Client: The target is the bacterial large ribosomal subunit protein uL22: MQVTAREKYIRMSPRKMRLVVDAVRGKPVNEALAILRFMPTVAAEAVRKAVASAVANAENNDALDAEDLYIHSITSDTGPSMKRFRPRAHGRVSPLIKRSANLTVVLAEKES

The starting binder is: GEEEEEEEYERLFIKLLVKYVKPIEEDPKLSKSLEKLTDEIWESPKSDKFYKEVFKRMGGKDVSAEEFIKAVKEAYKKVFQ

Predicted complex (target, then binder):
């Protein structure tokens, strides 16, 4: 049984998001949440929220216990770039580009 | 500084955190201390200097969770005073 949660348009560089994602991939959910709780980075808050949402869905919809769940898959994809403040001539090239990331979390039941 | 160097120190800090998270979580005093500092750091423009300061104090040493937390607290004081 797998449970998926997605978070889109996170204002974070994909590289920084990947560091957090790699730190928690494959870990039991409760261990991952502890790691994320102690990380002083905005990326960790986004990941923590996505994991917590997936856990709540698993508990509410499938009657699963968090103790039995682990992070089966977690990926961060490059999201759309955002313009902030720039001169307006011919339009799409800007000195101020804000990058974003999309996050997908898949939880699964442990086998034991 | 350099953006590449700052990202390297953040990556090293995360590796140290993962290494020590279990003994920190098992000690309520250490967990509360780190959680409080984490809440104060994470939206600060000074966080990149903080990661560099932690690395300077740790320098690849293999220490106890208490010693790791001490280095984090001292780095916080240095950067955020």
């Amino acid at each position: 049984m797998q449970v998926t949660a997605r978070e889109k348009y996170i204002r974070m560089s994909p590289r920084k998001m990947r560091l957090v994602v790699d730190a928690v991939r494959g870990k039991p959910v409760n261990e991952a949440l502890a790691i994320l709780r102690f990380m002083p980075t905005v990326a960790a808050e986004a990941v923590r929220k996505a994991v917590a949402s997936a856990v709540a869905n698993a508990e509410n919809n499938d009657a699963l216990d968090a103790e039995d769940l682990y992070i089966h898959s977690i990926t961060s994809d490059t999201g759309p770039s955002m313009k902030r403040f720039r001169p307006r001539a011919h339009g799409r090239v800007s000195p101020l580009i804000k990058r974003s990331a999309n996050l997908t979390v898949v939880l699964a039941e442990k086998e034991s | 500084g350099e953006e590449e160097e700052e990202e390297e120190y953040e990556r090293l800090f995360i590796k140290l955190l993962v290494k020590y998270v279990k003994p920190i979580e098992e000690d309520p005093k250490l967990s509360k201390s780190l959680e409080k500092l984490t809440d104060e750091i994470w939206e600060s423009p000074k966080s990149d200097k903080f990661y560099k300061e932690v690395f300077k104090r740790m320098g690849g040493k293999d220490v106890s969770a208490e010693e790791f937390i001490k280095a984090v607290k001292e780095a916080y004081k240095k950067v955020f005073q």

Consultant: Every structure and effect on binding here is computed, not measured.

Client: Verdict on R to Q at position 11 with E to R at position 35?

Consultant: Predicted neutral, so the starting binder remains the template, the design to beat. Q11 settles against target L19, which the arginine only grazes. R35 still touches target F38 but gives up the salt bridge to target R37, and binder F13 and L17 lose contacts. Gains and losses may cancel.

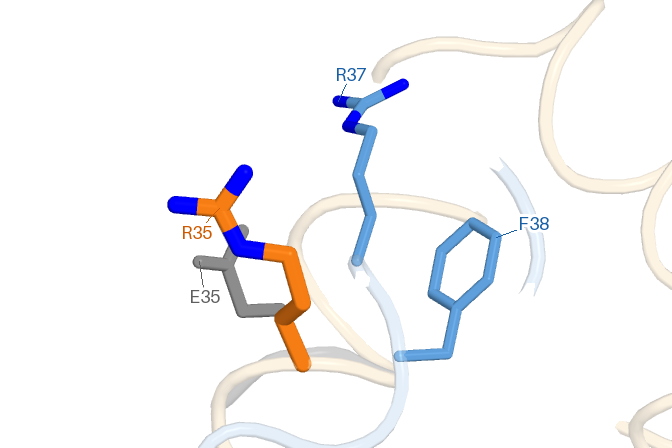
E to R at position 35 near target R37 and F38, with the old side chain gray, the new one orange and target residues blue. Dashes in these pictures mark polar contacts in a single prediction; only those that persist from model to model count as bonds in the text.

Client: Does T to V at position 38 make binding tighter or looser?

Consultant: Looser, by prediction, with no reliable placement on the target. Binder T38 hydrogen-bonds to the backbone of target F38. Valine has a similar shape but no hydroxyl, which probably costs this template an anchor.

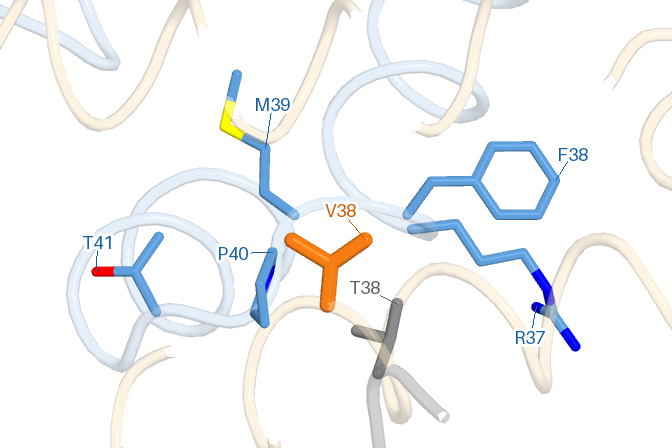
T to V at position 38, overlaid on the template's pose beside target F38 and P40.

Client: Is the variant with W to R at position 42 a stronger binder?

Consultant: Yes, far stronger in the prediction, and it becomes the template. The tryptophan rests against target P40, T41, V42 and E45. Arginine keeps the first three contacts, forms a salt bridge with E45 and hydrogen-bonds to the target backbone at M39 and T41. Its charged tip apparently satisfies polar groups that the ring only covers.

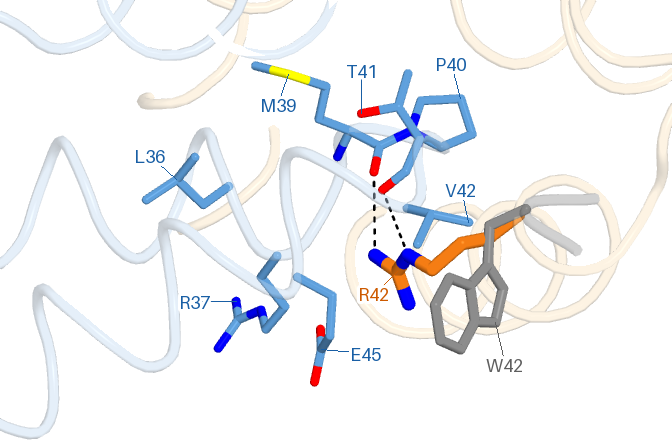
W to R at position 42, with target M39, P40, T41, V42 and E45.

Client: Verdict on E to L at position 35?

Consultant: Computed as neutral, and not kept. Either side chain lies against target R37 and F38, so a greasier one seems to add little.

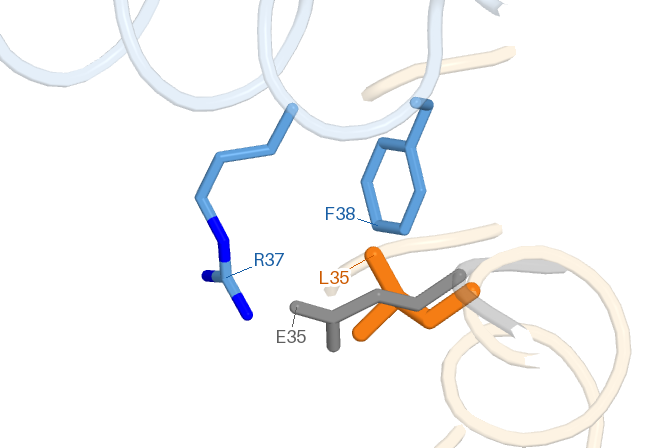
E to L at position 35, beside target R37 and F38.

Client: Tighter or looser with V to R at position 18?

Consultant: Looser, as modelled. On the first helix, binder V18 touches target K27 and I35. Arginine keeps I35 and reaches target A23, but brings a positive charge near K27, where repulsion is plausible.

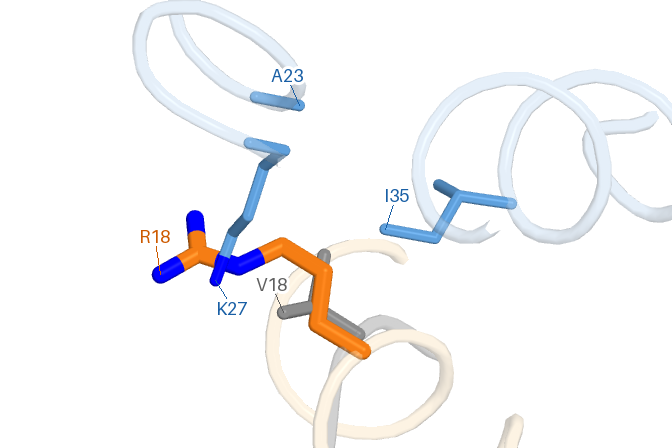
V to R at position 18, with target A23, K27 and I35.

Client: Does R to E at position 11 give a stronger binder?

Consultant: No, it is predicted to be weaker. Glutamate removes a like-charge pairing with target R18 and touches target L19, while binder E7 loses its L19 contact. Relieving repulsion ought to help, so the contacts don't really explain this.

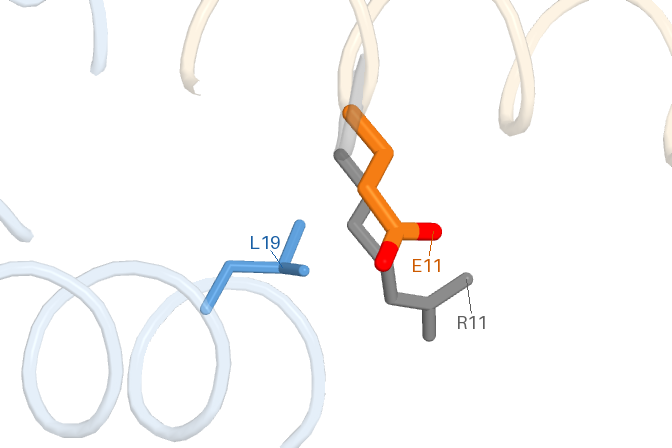
R to E at position 11, beside target L19.

Client: Verdict on V to M at position 18?

Consultant: Detrimental, by prediction. Like arginine, methionine trades contact with target K27 for A23. Despite gains elsewhere, binder L17 loses target I35, and binder V21 loses target A34 and F38. Two longer residues faring worse suggests that size matters here, beyond charge.

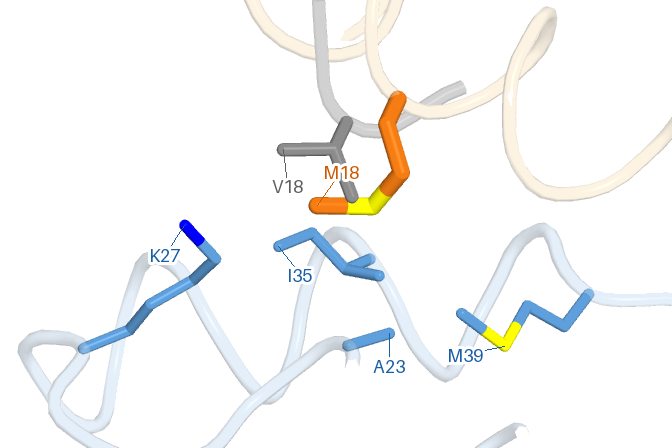
V to M at position 18, with target A23, K27 and I35.

Client: Is binding tighter or looser with L to I at position 34?

Consultant: Neither; it is expected to bind about as well, and the template stands. Both isomers give target F38 a hydrophobic neighbor.

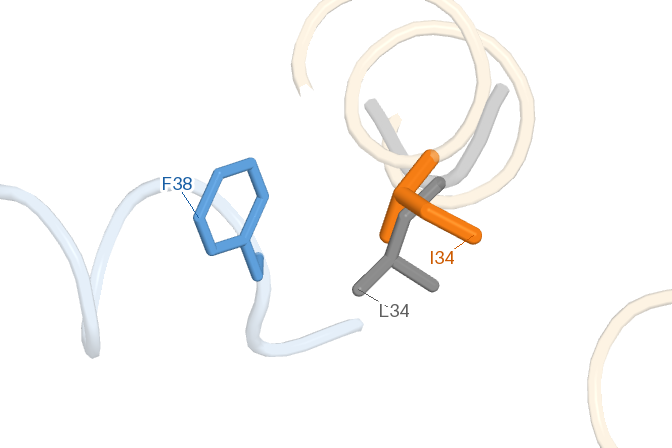
L to I at position 34, against target F38.

Client: Is the variant with E to D at position 7 and E to W at position 10 stronger?

Consultant: No, predicted binding is similar, so neither is kept. The shorter D7 holds its salt bridge to target R15 but loses the one to R18. W10 spreads over target K16, L19, V20, M39 and T41, giving up the salt bridge to K16. The added surface may only offset the lost charge pairs.

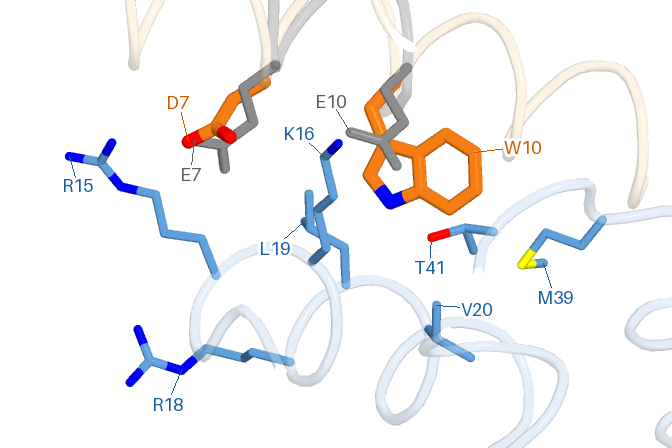
E to D at position 7 and E to W at position 10, with target R15, K16, R18, L19 and M39.

Client: Verdict on E to R at both positions 10 and 35?

Consultant: Predicted detrimental. Target K16 loses its salt bridges to binder positions 10 and 48, R10 only brushes target L19, and R35 sits near the like charge of target R37. This basic surface probably favors acids, though neither change is isolated.

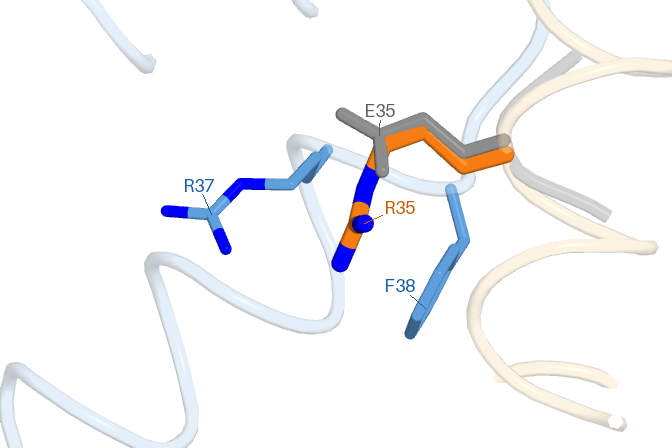
E to R at position 35, near target R37 and F38.

Client: Tighter or looser with I to L at position 41?

Consultant: About the same, as computed, so isoleucine stays. Both touch target P40. The salt bridges from binder R42 and D48 drop out without an evident penalty.

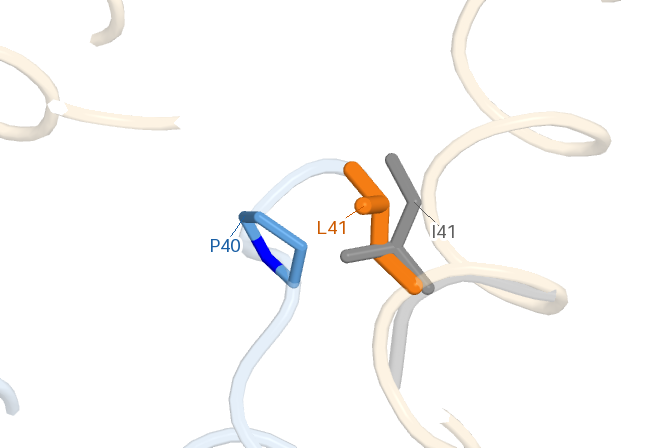
I to L at position 41, against target P40.

Client: Does T to Y at position 38 strengthen binding?

Consultant: No, the prediction is weaker. Tyrosine still meets target F38 and P40, but loses target M39 and the hydrogen bond to the F38 backbone. The ring is probably too large to sit as threonine does.

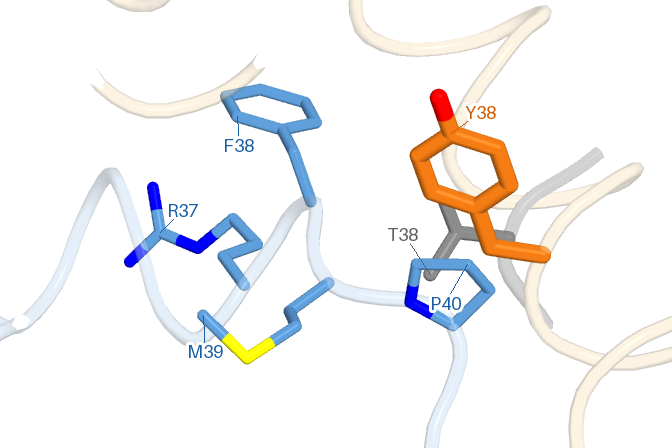
T to Y at position 38, with target F38, M39 and P40.

Client: Verdict on Y to H at position 51?

Consultant: Beneficial in the prediction, and this is the new template. On the third helix, histidine keeps contact with target P40 but loses tyrosine's hydrogen bond to that backbone and its contact with target T41. Binder S47 now bonds to the P40 backbone, and binder R42 to that of target L36. The smaller ring may let its neighbors settle better.

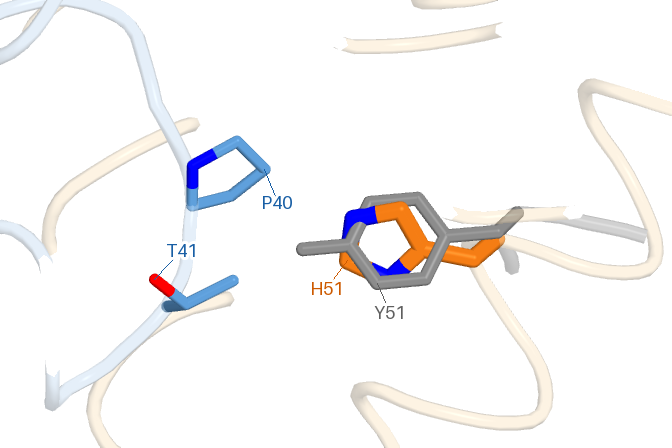
Y to H at position 51, near target P40 and T41.

Client: Tighter or looser with I to V at position 24 and E to D at position 35?

Consultant: Far looser, by prediction, with no dependable bound arrangement. In the template, I24 touches target F38 and E35 pairs with target R37. Both changes shorten a side chain, so either might fall short of its partner.

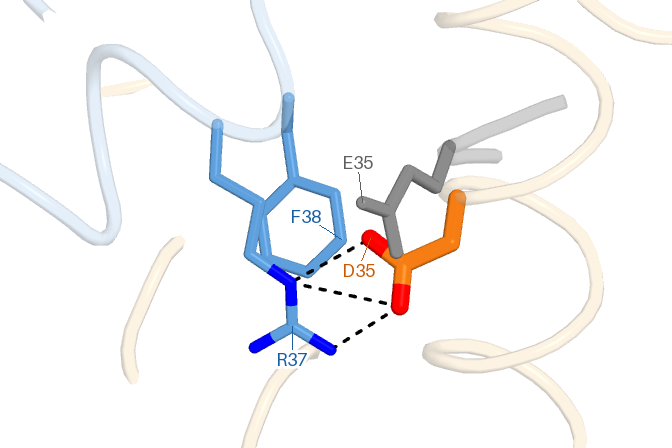
E to D at position 35, by target R37 and F38.

Client: Is the variant with L to Q at position 17 and E to L at position 35 stronger?

Consultant: No, it is predicted to be far weaker, and its position on the target is uncertain. Binder L17 nestles among target I35, F38 and M39, a greasy patch ill suited to an amide. Leucine at 35 cannot form a salt bridge with target R37, but is neutral on an earlier template, so I suspect the glutamine.

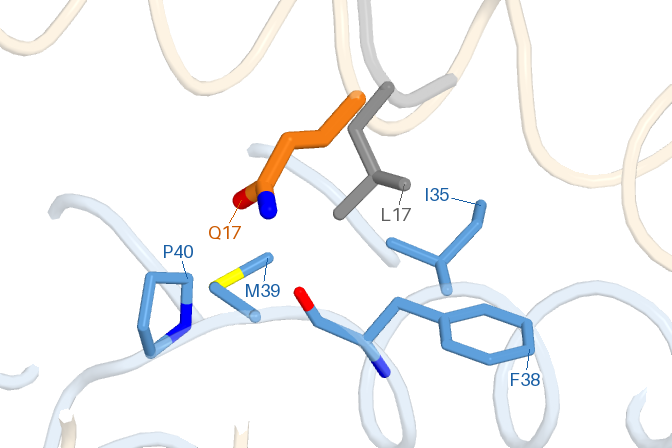
L to Q at position 17, overlaid on the template's pose among target I35, F38 and M39.

Client: Verdict on S to A at position 31 with P to G at position 45?

Consultant: Highly beneficial, as modelled, and both enter the template. A31 touches target F38 as serine does, but is less polar and favors a helix. Position 45, in a loop, has no lasting target contact either way, though glycine may relax the turn. Binder E25 gains a salt bridge to target R37, while binder T38 loses its backbone hydrogen bond. The credit cannot be divided between the changes.

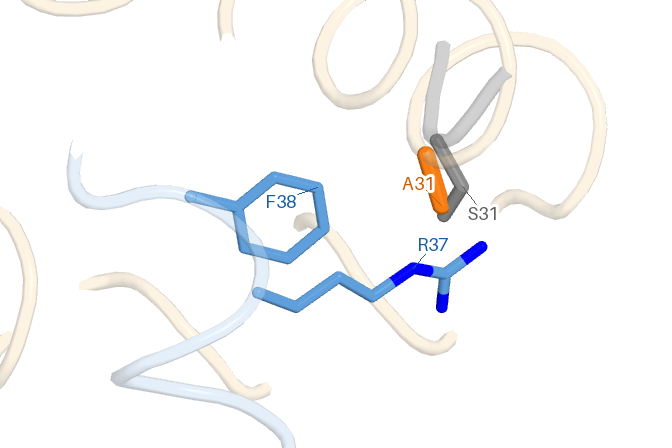
S to A at position 31, near target R37 and F38.

Client: Tighter or looser with T to L at position 38 and R to F at position 42?

Consultant: Looser, by prediction. L38 loses target M39. F42 keeps target P40 and T41 but loses V42 and the salt bridge to E45. That echoes tryptophan's poorer showing at 42, though the bulkier leucine may contribute.

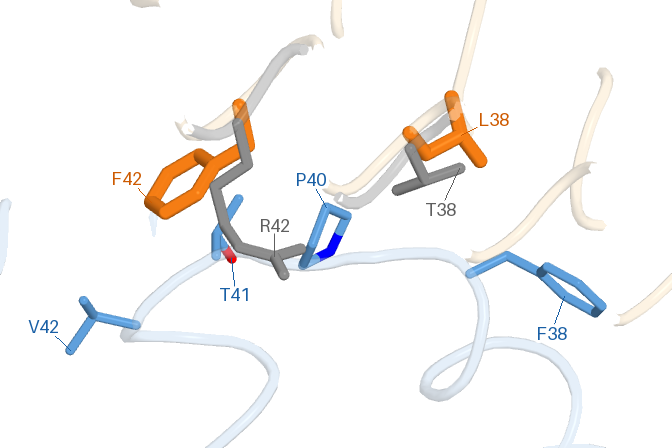
T to L at position 38 and R to F at position 42, with target F38, P40, T41 and V42.

Client: Is E to D at position 35, on its own, stronger?

Consultant: No, predicted binding is about equal, and glutamate stays. Aspartate still forms the salt bridge to target R37. This points to position 24 in the earlier paired loss, although the template differs.

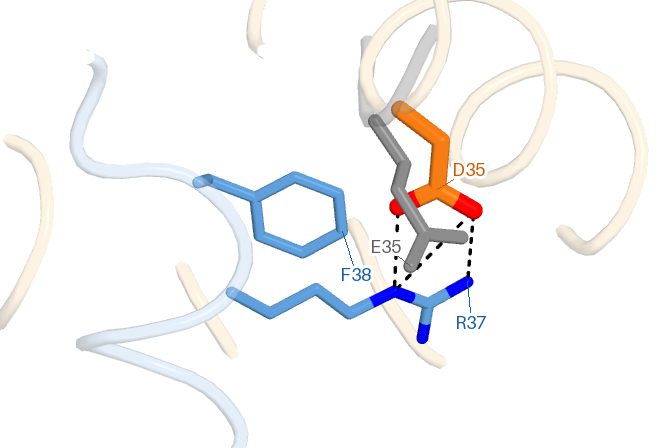
E to D at position 35, beside target R37 and F38.

Client: Verdict on T to V at position 38 in this template?

Consultant: Computed as neutral, and not kept. Valine matches threonine's contacts with target F38, M39 and P40. With the backbone hydrogen bond already absent, the hydroxyl seems dispensable, unlike in the starting binder.

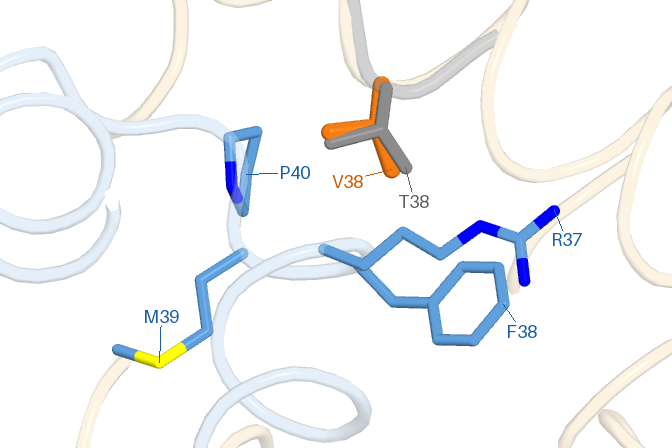
T to V at position 38, with target F38, M39 and P40.

Client: Which design is best overall?

Consultant: The one with S to A at position 31, W to R at 42, P to G at 45 and Y to H at 51. It is predicted to bind far better than the start, with a confidently modelled interface: GEEEEEEEYERLFIKLLVKYVKPIEEDPKLAKSLEKLTDEIRESGKSDKFHKEVFKRMGGKDVSAEEFIKAVKEAYKKVFQ

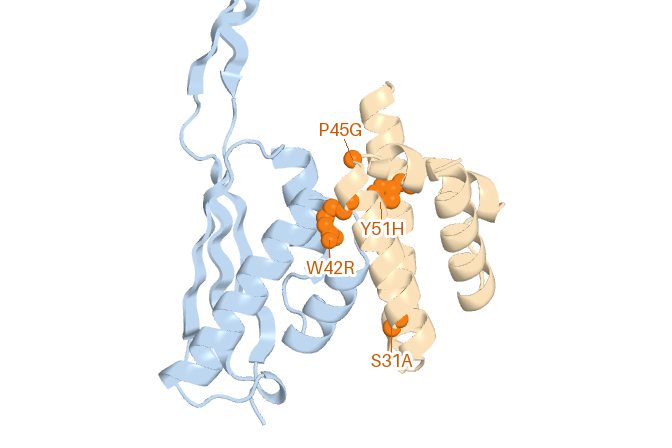
The final complex, with the target pale blue, the binder pale orange and side chains differing from the start as orange spheres.

Client: What does this target want from a binder?

Consultant: The predictions favor a close hydrophobic fit around target I35, F38, M39 and P40. Binder L17, V21, I24, A31 and L34 surround F38, I14 and V18 meet M39 and I35 respectively, and F13, I41 and F50 cover P40. Position 38 suits a compact, branched residue, with threonine the safer choice.

Around that core, they favor arginine at binder position 42, facing target E45, and histidine over tyrosine at 51, with alanine at 31 and glycine at 45 as a pair. Binder acids meet the target's bases: E3 and E7 at R15, E10 and D48 at K16, and E25 and E35 at R37, though position 35 is tolerant.

Avoid long side chains at binder position 18, bulk at 38, aromatics at 42 and glutamate at 11. On the weaker evidence of paired changes, also avoid a polar residue at 17, a shorter one at 24 and a positive charge at 10.